# An antibody Fv on a streptococcal peptidase C39 domain

The binder covers a surface built around an exposed strand, with a helix on either side and several loops at the rim. This surface belongs to a peptidase C39 domain-containing protein from Streptococcus, and the binder is an antibody Fv with a heavy and a light chain. Nothing here is measured in a laboratory: the structures are predicted, and each effect is judged by a computed score.

Target sequence: MKVDKSGSSIYTIGLVAEQLGLTSTALNGTFEELLEEMRNKRLPTPFIAHFVNNHSKGHFVVVYHYTKLRIKIFDPSEGKQVLTFEQFNKKWSGSILTFTKNDSWENKSQPHKNYTYLTRIILLERKNFFTQYYILW

Starting design: VH: QVQLQESGAELVRPGASVKLSCKASGYTISDYRTNWVKQRPGQGLEWIGNIYSREGNINYNQKFKDKATLTVDKSSNTAYIQLSSPTSEDSAVYYCTRRSFSGLYWGQGTTLTVSA VL: DIQLTQSPALMSASPGEKVTMTCSASSSVLSFYWYQQKPRSSPKPWIYLTSELSSGVPARFSGSGSGTSYSLTISSMEAEDAATYYCQQWDFDSDTFGGGTKLELK

The two are predicted to dock like this:
């Protein structure tokens, strides 16, 4: 059985985001650490979170907003959801990918109120990653 | 307060399997990745692998795939590394770590000596 | 597999000197850290996310870099800064460490 690495996919998402003019930062830690960043408003949105399940590598969702009580996500397979912190933590792997804009981004026109570019990166990476990987093998 | 308490120093014969432990306090070990790192005397740090039992996920450095076996015991909140067929090349300090947003949180290390 | 190469492997500095050490990656890095290790001690988090000082790290330390090129700088060497410094990256599945830079007091 081939073991798929979820980290390889999220690393690729980070590299694709950098091609679009974002600086990508990978983080892994505890839920309490995530809460501390959110409470202090040090965690820019949108960002990508990695969700787990028991028998697969999991999947990626876009966190596009959070409050003191709720986290709003877009799951490319299930659409928009509003989660409590407890619900989020039950699904969350401990890994996120955060973004800041760099000089390349500021020289490009783009819809800054829309998180769909991250959704597109997730979907595009899944197609290109598996297709490229499968073709080369 | 997060703490990783590793087992005490071990002296083993070549070939005698050994199991080192890493007990976590302040968090549930099975909910997070636990890494193991090797450091031979006077040498650098070498990543062995990690385990995340919540996903049933174990990743090994290929160098250690046939040497090390990583497990977690949820009831004791303890991670283990088992080294098969130890040789003098396995004599080292072994660290367990947990990743945080600010980097790796390290145990104190366990010295393993494999007598010639 | 991302490989990290630290340079120099060994260096010395007198008190007050500026110290710079480097870490080069074989591929772009998204998560980059520095650790300080003294003899008979476990490594300590020193600089995280390229440039953020860990708790208790003196302000004379700084980190910079992006992509494949990173550095750690001490603006003015102190005796207590003599140690081995390791760079590290994490690619979501595995950790990679540099070979270390041993910094000695001259």
């Amino acid at each position: 059985m081939k073991v798929d690495k979820s980290g390889s996919s999220i690393y690729t998402i980070g590299l694709v985001a950098e091609q679009l003019g974002l600086t990508s930062t990978a983080l892994n830690g505890t839920f309490e650490e995530l809460l501390e960043e959110m409470r202090n408003k040090r965690l820019p949105t949108p960002f990508i979170a990695h969700f787990v399940n028991n028998h697969s590598k999991g999947h990626f969702v876009v966190v596009y907003h959070y409050t003191k009580l709720r986290i709003k996500i877009f799951d490319p397979s299930e659409g928009k959801q509003v989660l409590t912190f407890e619900q989020f933590n039950k699904k969350w792997s401990g890994s996120i990918l955060t973004f800041t804009k760099n000089d390349s981004w500021e020289n490009k026109s783009q819809p800054h109120k829309n998180y769909t570019y991250l959704t597109r990166i997730i979907l595009l990476e899944r197609k290109n990653f598996f297709t490229q990987y499968y073709i080369l093998w | 307060q997060v703490q990783l308490q590793e087992s005490g120093a071990e002296l083993v014969r070549p070939g005698a399997s050994v199991k080192l432990s890493c007990k976590a306090s302040g968090y549930t070990i099975s909910d997070y990745r636990t890494n193991w790192v090797k450091q031979r005397p006077g040498q650098g740090l070498e990543w062995i692998g990690n385990i995340y039992s919540r996903e049933g996920n174990i990743n090994y450095n290929q160098k250690f795939k046939d040497k090390a076996t990583l497990t977690v015991d949820k009831s004791s909140n303890t991670a283990y590394i088992q080294l098969s067929s130890p040789t003098s090349e396995d004599s080292a300090v072994y660290y367990c770590t947990r990743r945080s947003f600010s980097g790796l949180y390290w145990g104190q290390g366990t010295t393993l000596t494999v007598s010639a | 597999d991302i490989q990290l190469t630290q340079s120099p492997a060994l260096m010395s500095a007198s008190p007050g000197e500026k110290v710079t050490m480097t870490c080069s990656a074989s591929s772009s890095v998204l998560s980059f850290y520095w650790y300080q290790q003294k003899p008979r001690s476990s490594p300590k988090p020193w600089i995280y996310l390229t440039s953020e000082l860990s708790s208790g790290v003196p302000a004379r330390f700084s980190g910079s870099g992006s992509g494949t090129s990173y550095s750690l700088t001490i603006s003015s060497m102190e005796a207590e800064d003599a140690a081995t410094y390791y760079c590290q990256q994490w690619d979501f599945d595995s950790d990679t460490f540099g070979g270390g830079t041993k910094l000695e007091l001259k």

Numbering is sequential along each chain and follows no antibody scheme. In the starting model, light L30 and heavy F101 form backbone hydrogen bonds with the target strand at A26 and N28 respectively, and light W90 lies against the same stretch. The light chain also covers the target helix bearing Y11, while heavy R54 reaches the backbone around target W92. Each mutant is compared with the parent sequence, the best design up to that point.

## 1. Heavy Y52F

Removing the hydroxyl from this CDR-H2 tyrosine leaves the modelled interaction about the same. The tyrosine only grazes target V52, W92 and S93, and the phenylalanine rests on S93. The hydroxyl appears to contribute little in this pose. The mutation is not kept.

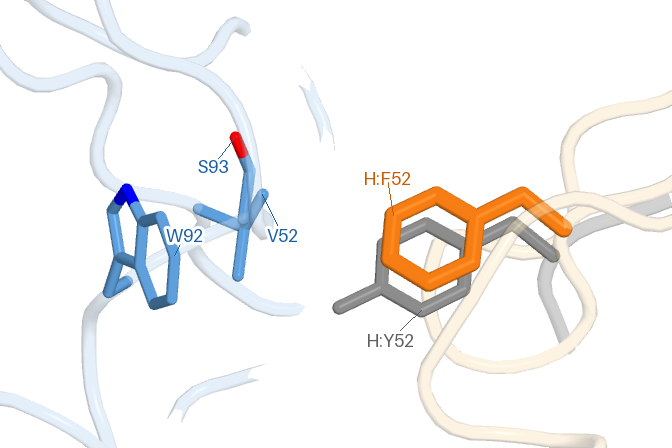
Heavy Y52F, with the old side chain in gray, the new one in orange, and target V52, W92 and S93 in blue. These views use one predicted model apiece and draw its polar contacts as dashes; the text goes by what most predictions agree on, which may be fewer bonds.

## 2. Heavy F101W

With heavy F101W in CDR-H3, the Fv is expected to be a much weaker binder. The phenylalanine sits between target strand residues L27 to G29 and helix residues E33, L34 and E37, and its backbone hydrogen bonds to N28 and E33. Tryptophan keeps most of that packing and reaches target I96, but loses both hydrogen bonds. The larger ring probably fits only by displacing the loop backbone. Phenylalanine stays.

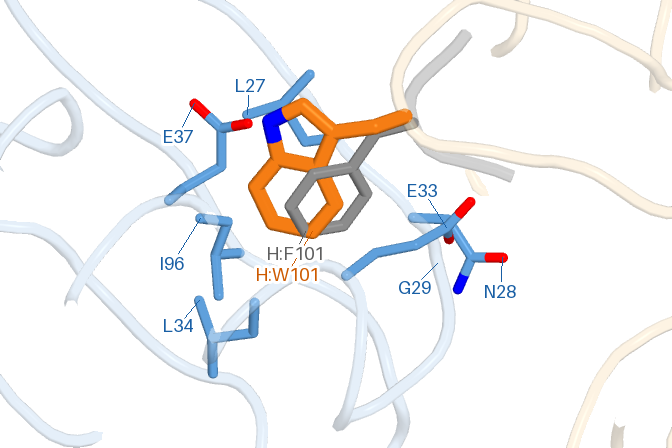
Heavy F101W among target L27, N28, E33, L34, E37 and I96.

## 3. Light L30Q

Light L30Q, in CDR-L1, is computed to be strongly unfavorable. The leucine lies against target Y11, G14 and S24 while its backbone pairs with A26. The mutant cannot be placed reliably on the target, so its contacts are unknown. A plausible cost is that a polar amide must shed water to enter a site suited to a hydrocarbon. The parent sequence stands.

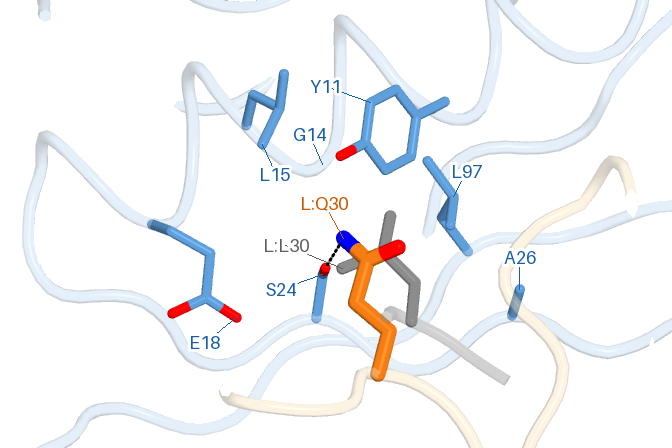
Light L30Q beside target Y11, G14, S24 and A26.

## 4. Heavy R33V/N57Y

This pair of mutations, in CDR-H1 and CDR-H2 respectively, is superior by the score. Neither position makes much contact: heavy R33 brushes target S6 and its replacement brushes N28, while heavy position 57 goes from no lasting contact to a faint one with target S6.

The clearer changes are nearby. Heavy R54 gains a hydrogen bond to target N89 and loses one to the K90 backbone, and heavy E55 settles against target S93. The benefit may come from a reseating of CDR-H2, but it cannot be assigned to either mutation alone. Both enter the parent sequence.

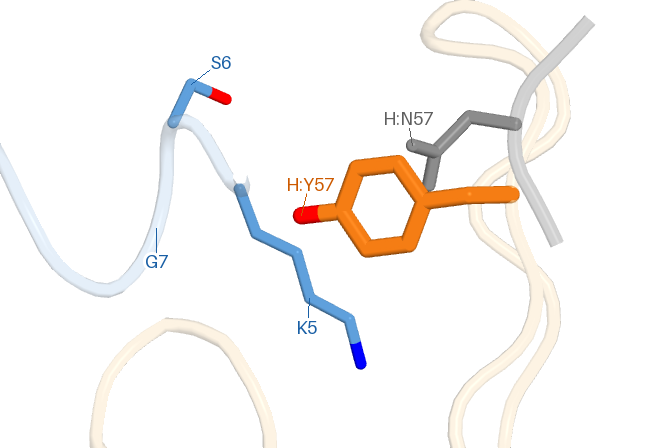
Heavy N57Y near target K5, S6 and G7.

## 5. Heavy R54K/light L30I

The modelled interaction gets much weaker with these two conservative mutations. In the parent sequence, heavy R54 of CDR-H2 hydrogen bonds to target N89 and W92, and light L30 contacts target Y11, G14 and E18 while pairing with A26. The mutant yields no trustworthy arrangement of the complex. Lysine offers fewer hydrogen bond donors than arginine, and isoleucine branches closer to the backbone, so either could be responsible. Both are discarded.

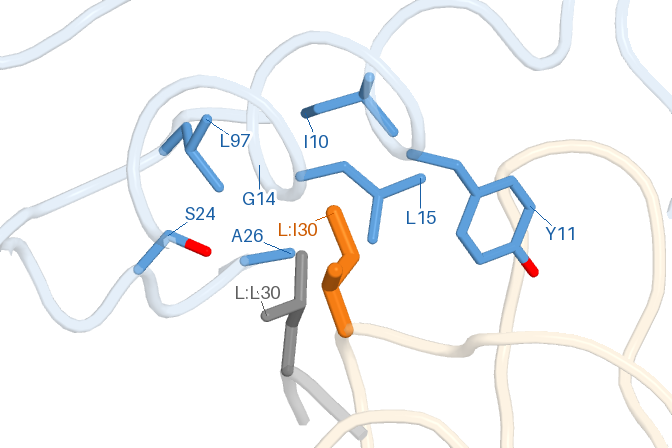
Light L30I with target I10, Y11, G14, S24 and A26.

## 6. Light S28I

Light S28I, in CDR-L1, is computed to be neutral. The hydrogen bond to target Y11 uses this residue's backbone and survives the exchange. Isoleucine adds a nonpolar contact with target L15 on the same helix, perhaps too peripheral to matter. Serine is retained.

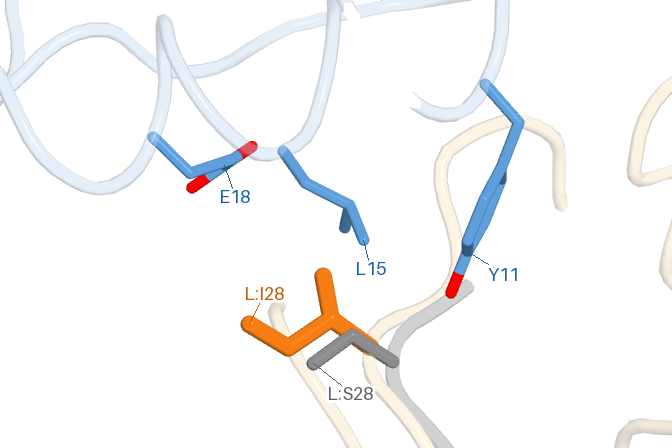
Light S28I next to target Y11, L15 and E18.

## 7. Heavy N59E

The mutant carrying heavy N59E in CDR-H2 is expected to be a stronger binder. The asparagine has no persistent contact with the target, and the glutamate only skims M1. Its neighbors, however, now engage target K2, heavy E55 through a salt bridge and heavy Y57 through a hydrogen bond. Light L30 also regains contact with target S24.

The added negative charge may help draw the target's lysine-bearing N-terminal segment toward this loop, which would make the effect largely indirect. The mutation joins the parent sequence.

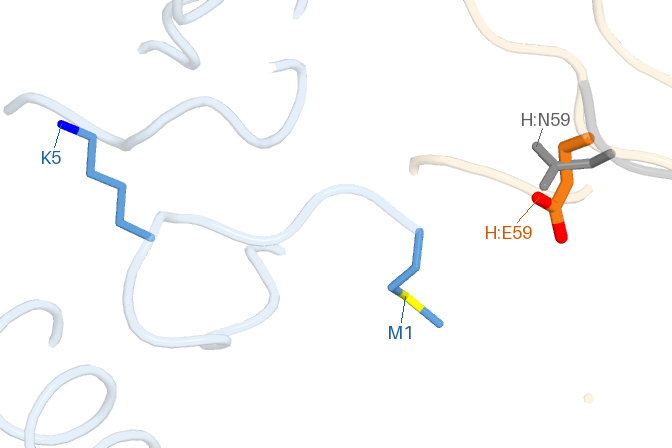
Heavy N59E near target M1 and K5.

## 8. Light L49Q

By the score, light L49Q in CDR-L2 is level with the parent sequence. Leucine touches target L27, and glutamine touches both T25 and L27, while light L30 loses target S24. This position seems to tolerate a polar tip, possibly because it remains partly exposed to water. The mutation is not carried forward.

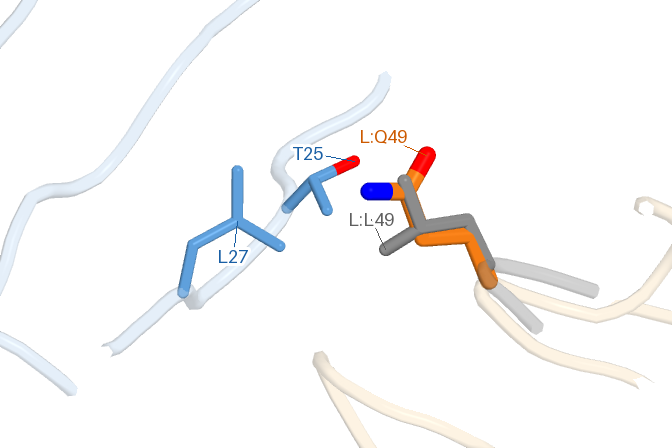
Light L49Q beside target T25 and L27.

## 9. Heavy R54K/R99N

Heavy R54K/R99N, spanning CDR-H2 and CDR-H3, is far inferior by the score. At heavy position 54, the hydrogen bond moves from the backbone of target W92 to that of N89. Heavy N99 keeps the arginine's contact with target N28 and adds a hydrogen bond to it. Elsewhere, heavy E55 and Y57 both lose their bonds to target K2, which may outweigh the gains along the strand. Neither mutation is kept.

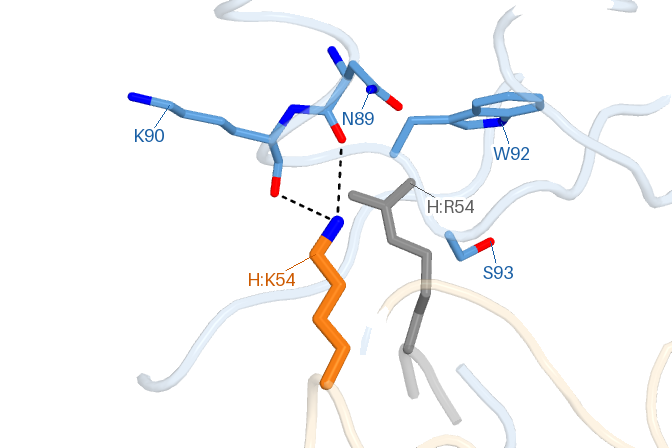
Heavy R54K with target N89, K90, W92 and S93.

## 10. Heavy E55N/R99N

When heavy E55N accompanies R99N, the modelled interaction gets far weaker. Heavy E55 forms the salt bridge to target K2 and rests against H50, V52 and S93. The shorter, neutral asparagine makes only glancing contact with target V52, N53 and S56. Heavy N99 again hydrogen bonds to target N28, but heavy F101 loses its backbone bond there and heavy Y57 releases target K2. Losing the charge pair is a likely cost, though it is not tested separately. The parent sequence is unchanged.

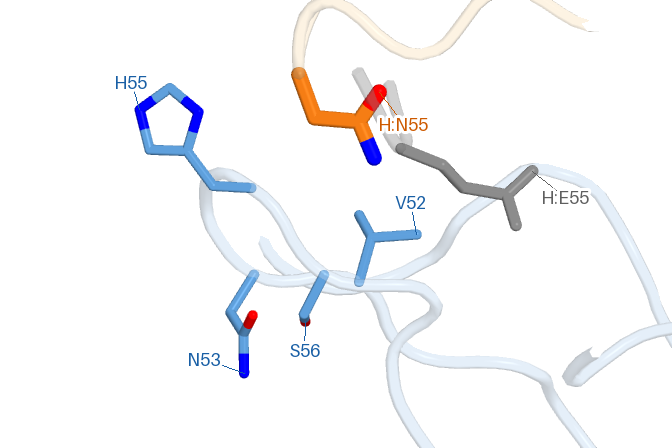
Heavy E55N, with the old binder laid onto the new pose, near target V52, N53, H55 and S56.

## 11. Heavy R99N/light W90Y

This combination is computed to be highly unfavorable. Light W90, in CDR-L3, spans target A26, L27 and N28, whereas the smaller tyrosine gives up L27 and hydrogen bonds to S95. Heavy N99 adds its bond to target N28, and the CDR-H2 bonds to target K2 disappear again.

Every mutant containing heavy R99N has fared much worse despite that added hydrogen bond. This casts suspicion on the mutation, although it is never isolated. The pair is dropped.

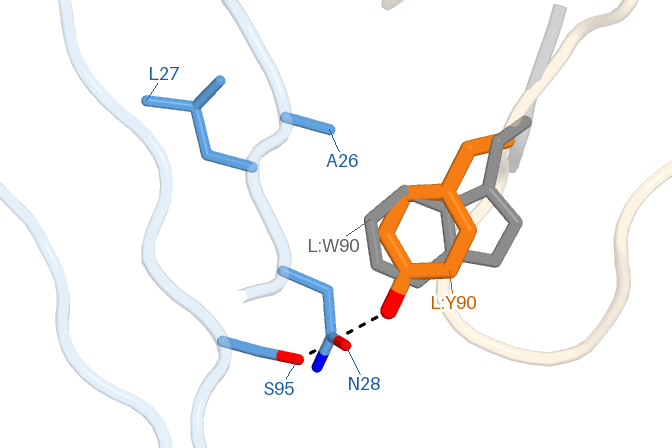
Light W90Y against target A26, L27, N28 and S95.

## 12. Light F32L

A much weaker binder is expected from light F32L in CDR-L1. The phenylalanine has no consistent target contact, and the mutant's position on the target is uncertain, so contacts do not explain the result. The ring may support the neighboring binding loops from within the antibody. It stays in the parent sequence.

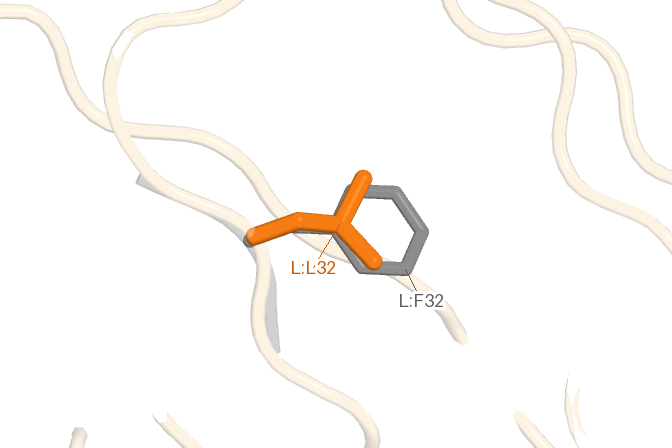
Light F32L, with no target residue close enough to be drawn.

## 13. Heavy Y32H/light F92V

These CDR-H1 and CDR-L3 mutations together are greatly inferior by the score. The histidine preserves the tyrosine's contact with target T30. The larger change is at light F92, which lies among target K2, I10, Y11, A26, S95, I96 and L97 and bonds to K2 through its backbone. Valine reaches only I10 and Y11, and the CDR-H2 bonds to target K2 are also lost. An underfilled pocket is a reasonable inference, though the histidine may contribute. Neither is adopted.

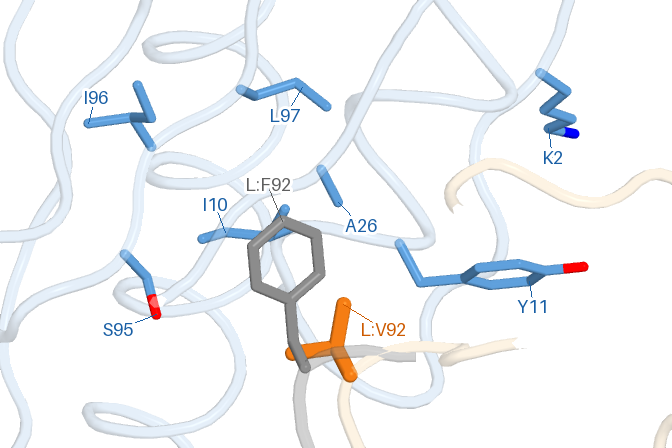
Light F92V among target K2, I10, Y11, A26 and L97.

## 14. Heavy Y52E/light F92M

With heavy Y52E/light F92M, the modelled interaction gets much weaker. Both aromatic residues lie against target K2 in the parent sequence, and no dependable model of the mutant complex emerges. Glutamate might seem a good partner for lysine, but it gives up a flat packing surface, as does the flexible methionine. Their effects cannot be separated, and both are set aside.

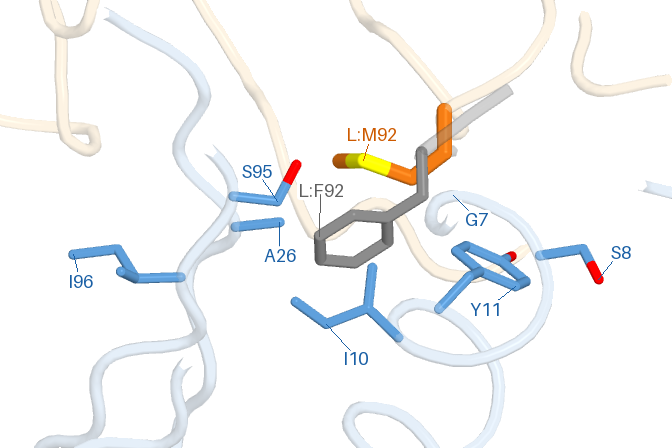
Light F92M with target I10, Y11, A26, S95 and I96.

## The final design

The best design carries heavy R33V/N57Y/N59E and the original light chain. It is far superior to the start by the score, and its interface is predicted with confidence.

Final sequence: VH: QVQLQESGAELVRPGASVKLSCKASGYTISDYVTNWVKQRPGQGLEWIGNIYSREGYIEYNQKFKDKATLTVDKSSNTAYIQLSSPTSEDSAVYYCTRRSFSGLYWGQGTTLTVSA VL: DIQLTQSPALMSASPGEKVTMTCSASSSVLSFYWYQQKPRSSPKPWIYLTSELSSGVPARFSGSGSGTSYSLTISSMEAEDAATYYCQQWDFDSDTFGGGTKLELK

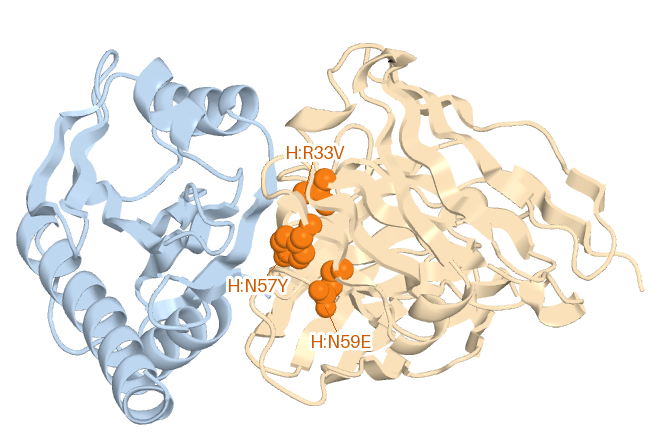
The whole final complex, with the target in pale blue, the binder in pale orange and the side chains of heavy R33V/N57Y/N59E as orange spheres.

## What the target wants

The predictions favor a binder that pairs its backbone with the target strand at A26 and N28 and fills the adjoining spaces with nonpolar side chains of suitable size: leucine at light 30 and phenylalanine at heavy 101. They also favor keeping light F32, despite its lack of steady target contact. The case for the large rings of light W90 and F92, and for heavy R54, E55 and R99, rests on contacts and double mutants.

The computed gains arise at the rim, with valine at heavy 33 and an acidic CDR-H2 whose E55 and Y57 hold target K2, apparently helped by heavy E59. Light 28 and 49 tolerate the mutations tried without benefit. The predictions argue against a bulkier ring at heavy 101, a polar side chain at light 30, and combinations that gain a local hydrogen bond while releasing target K2.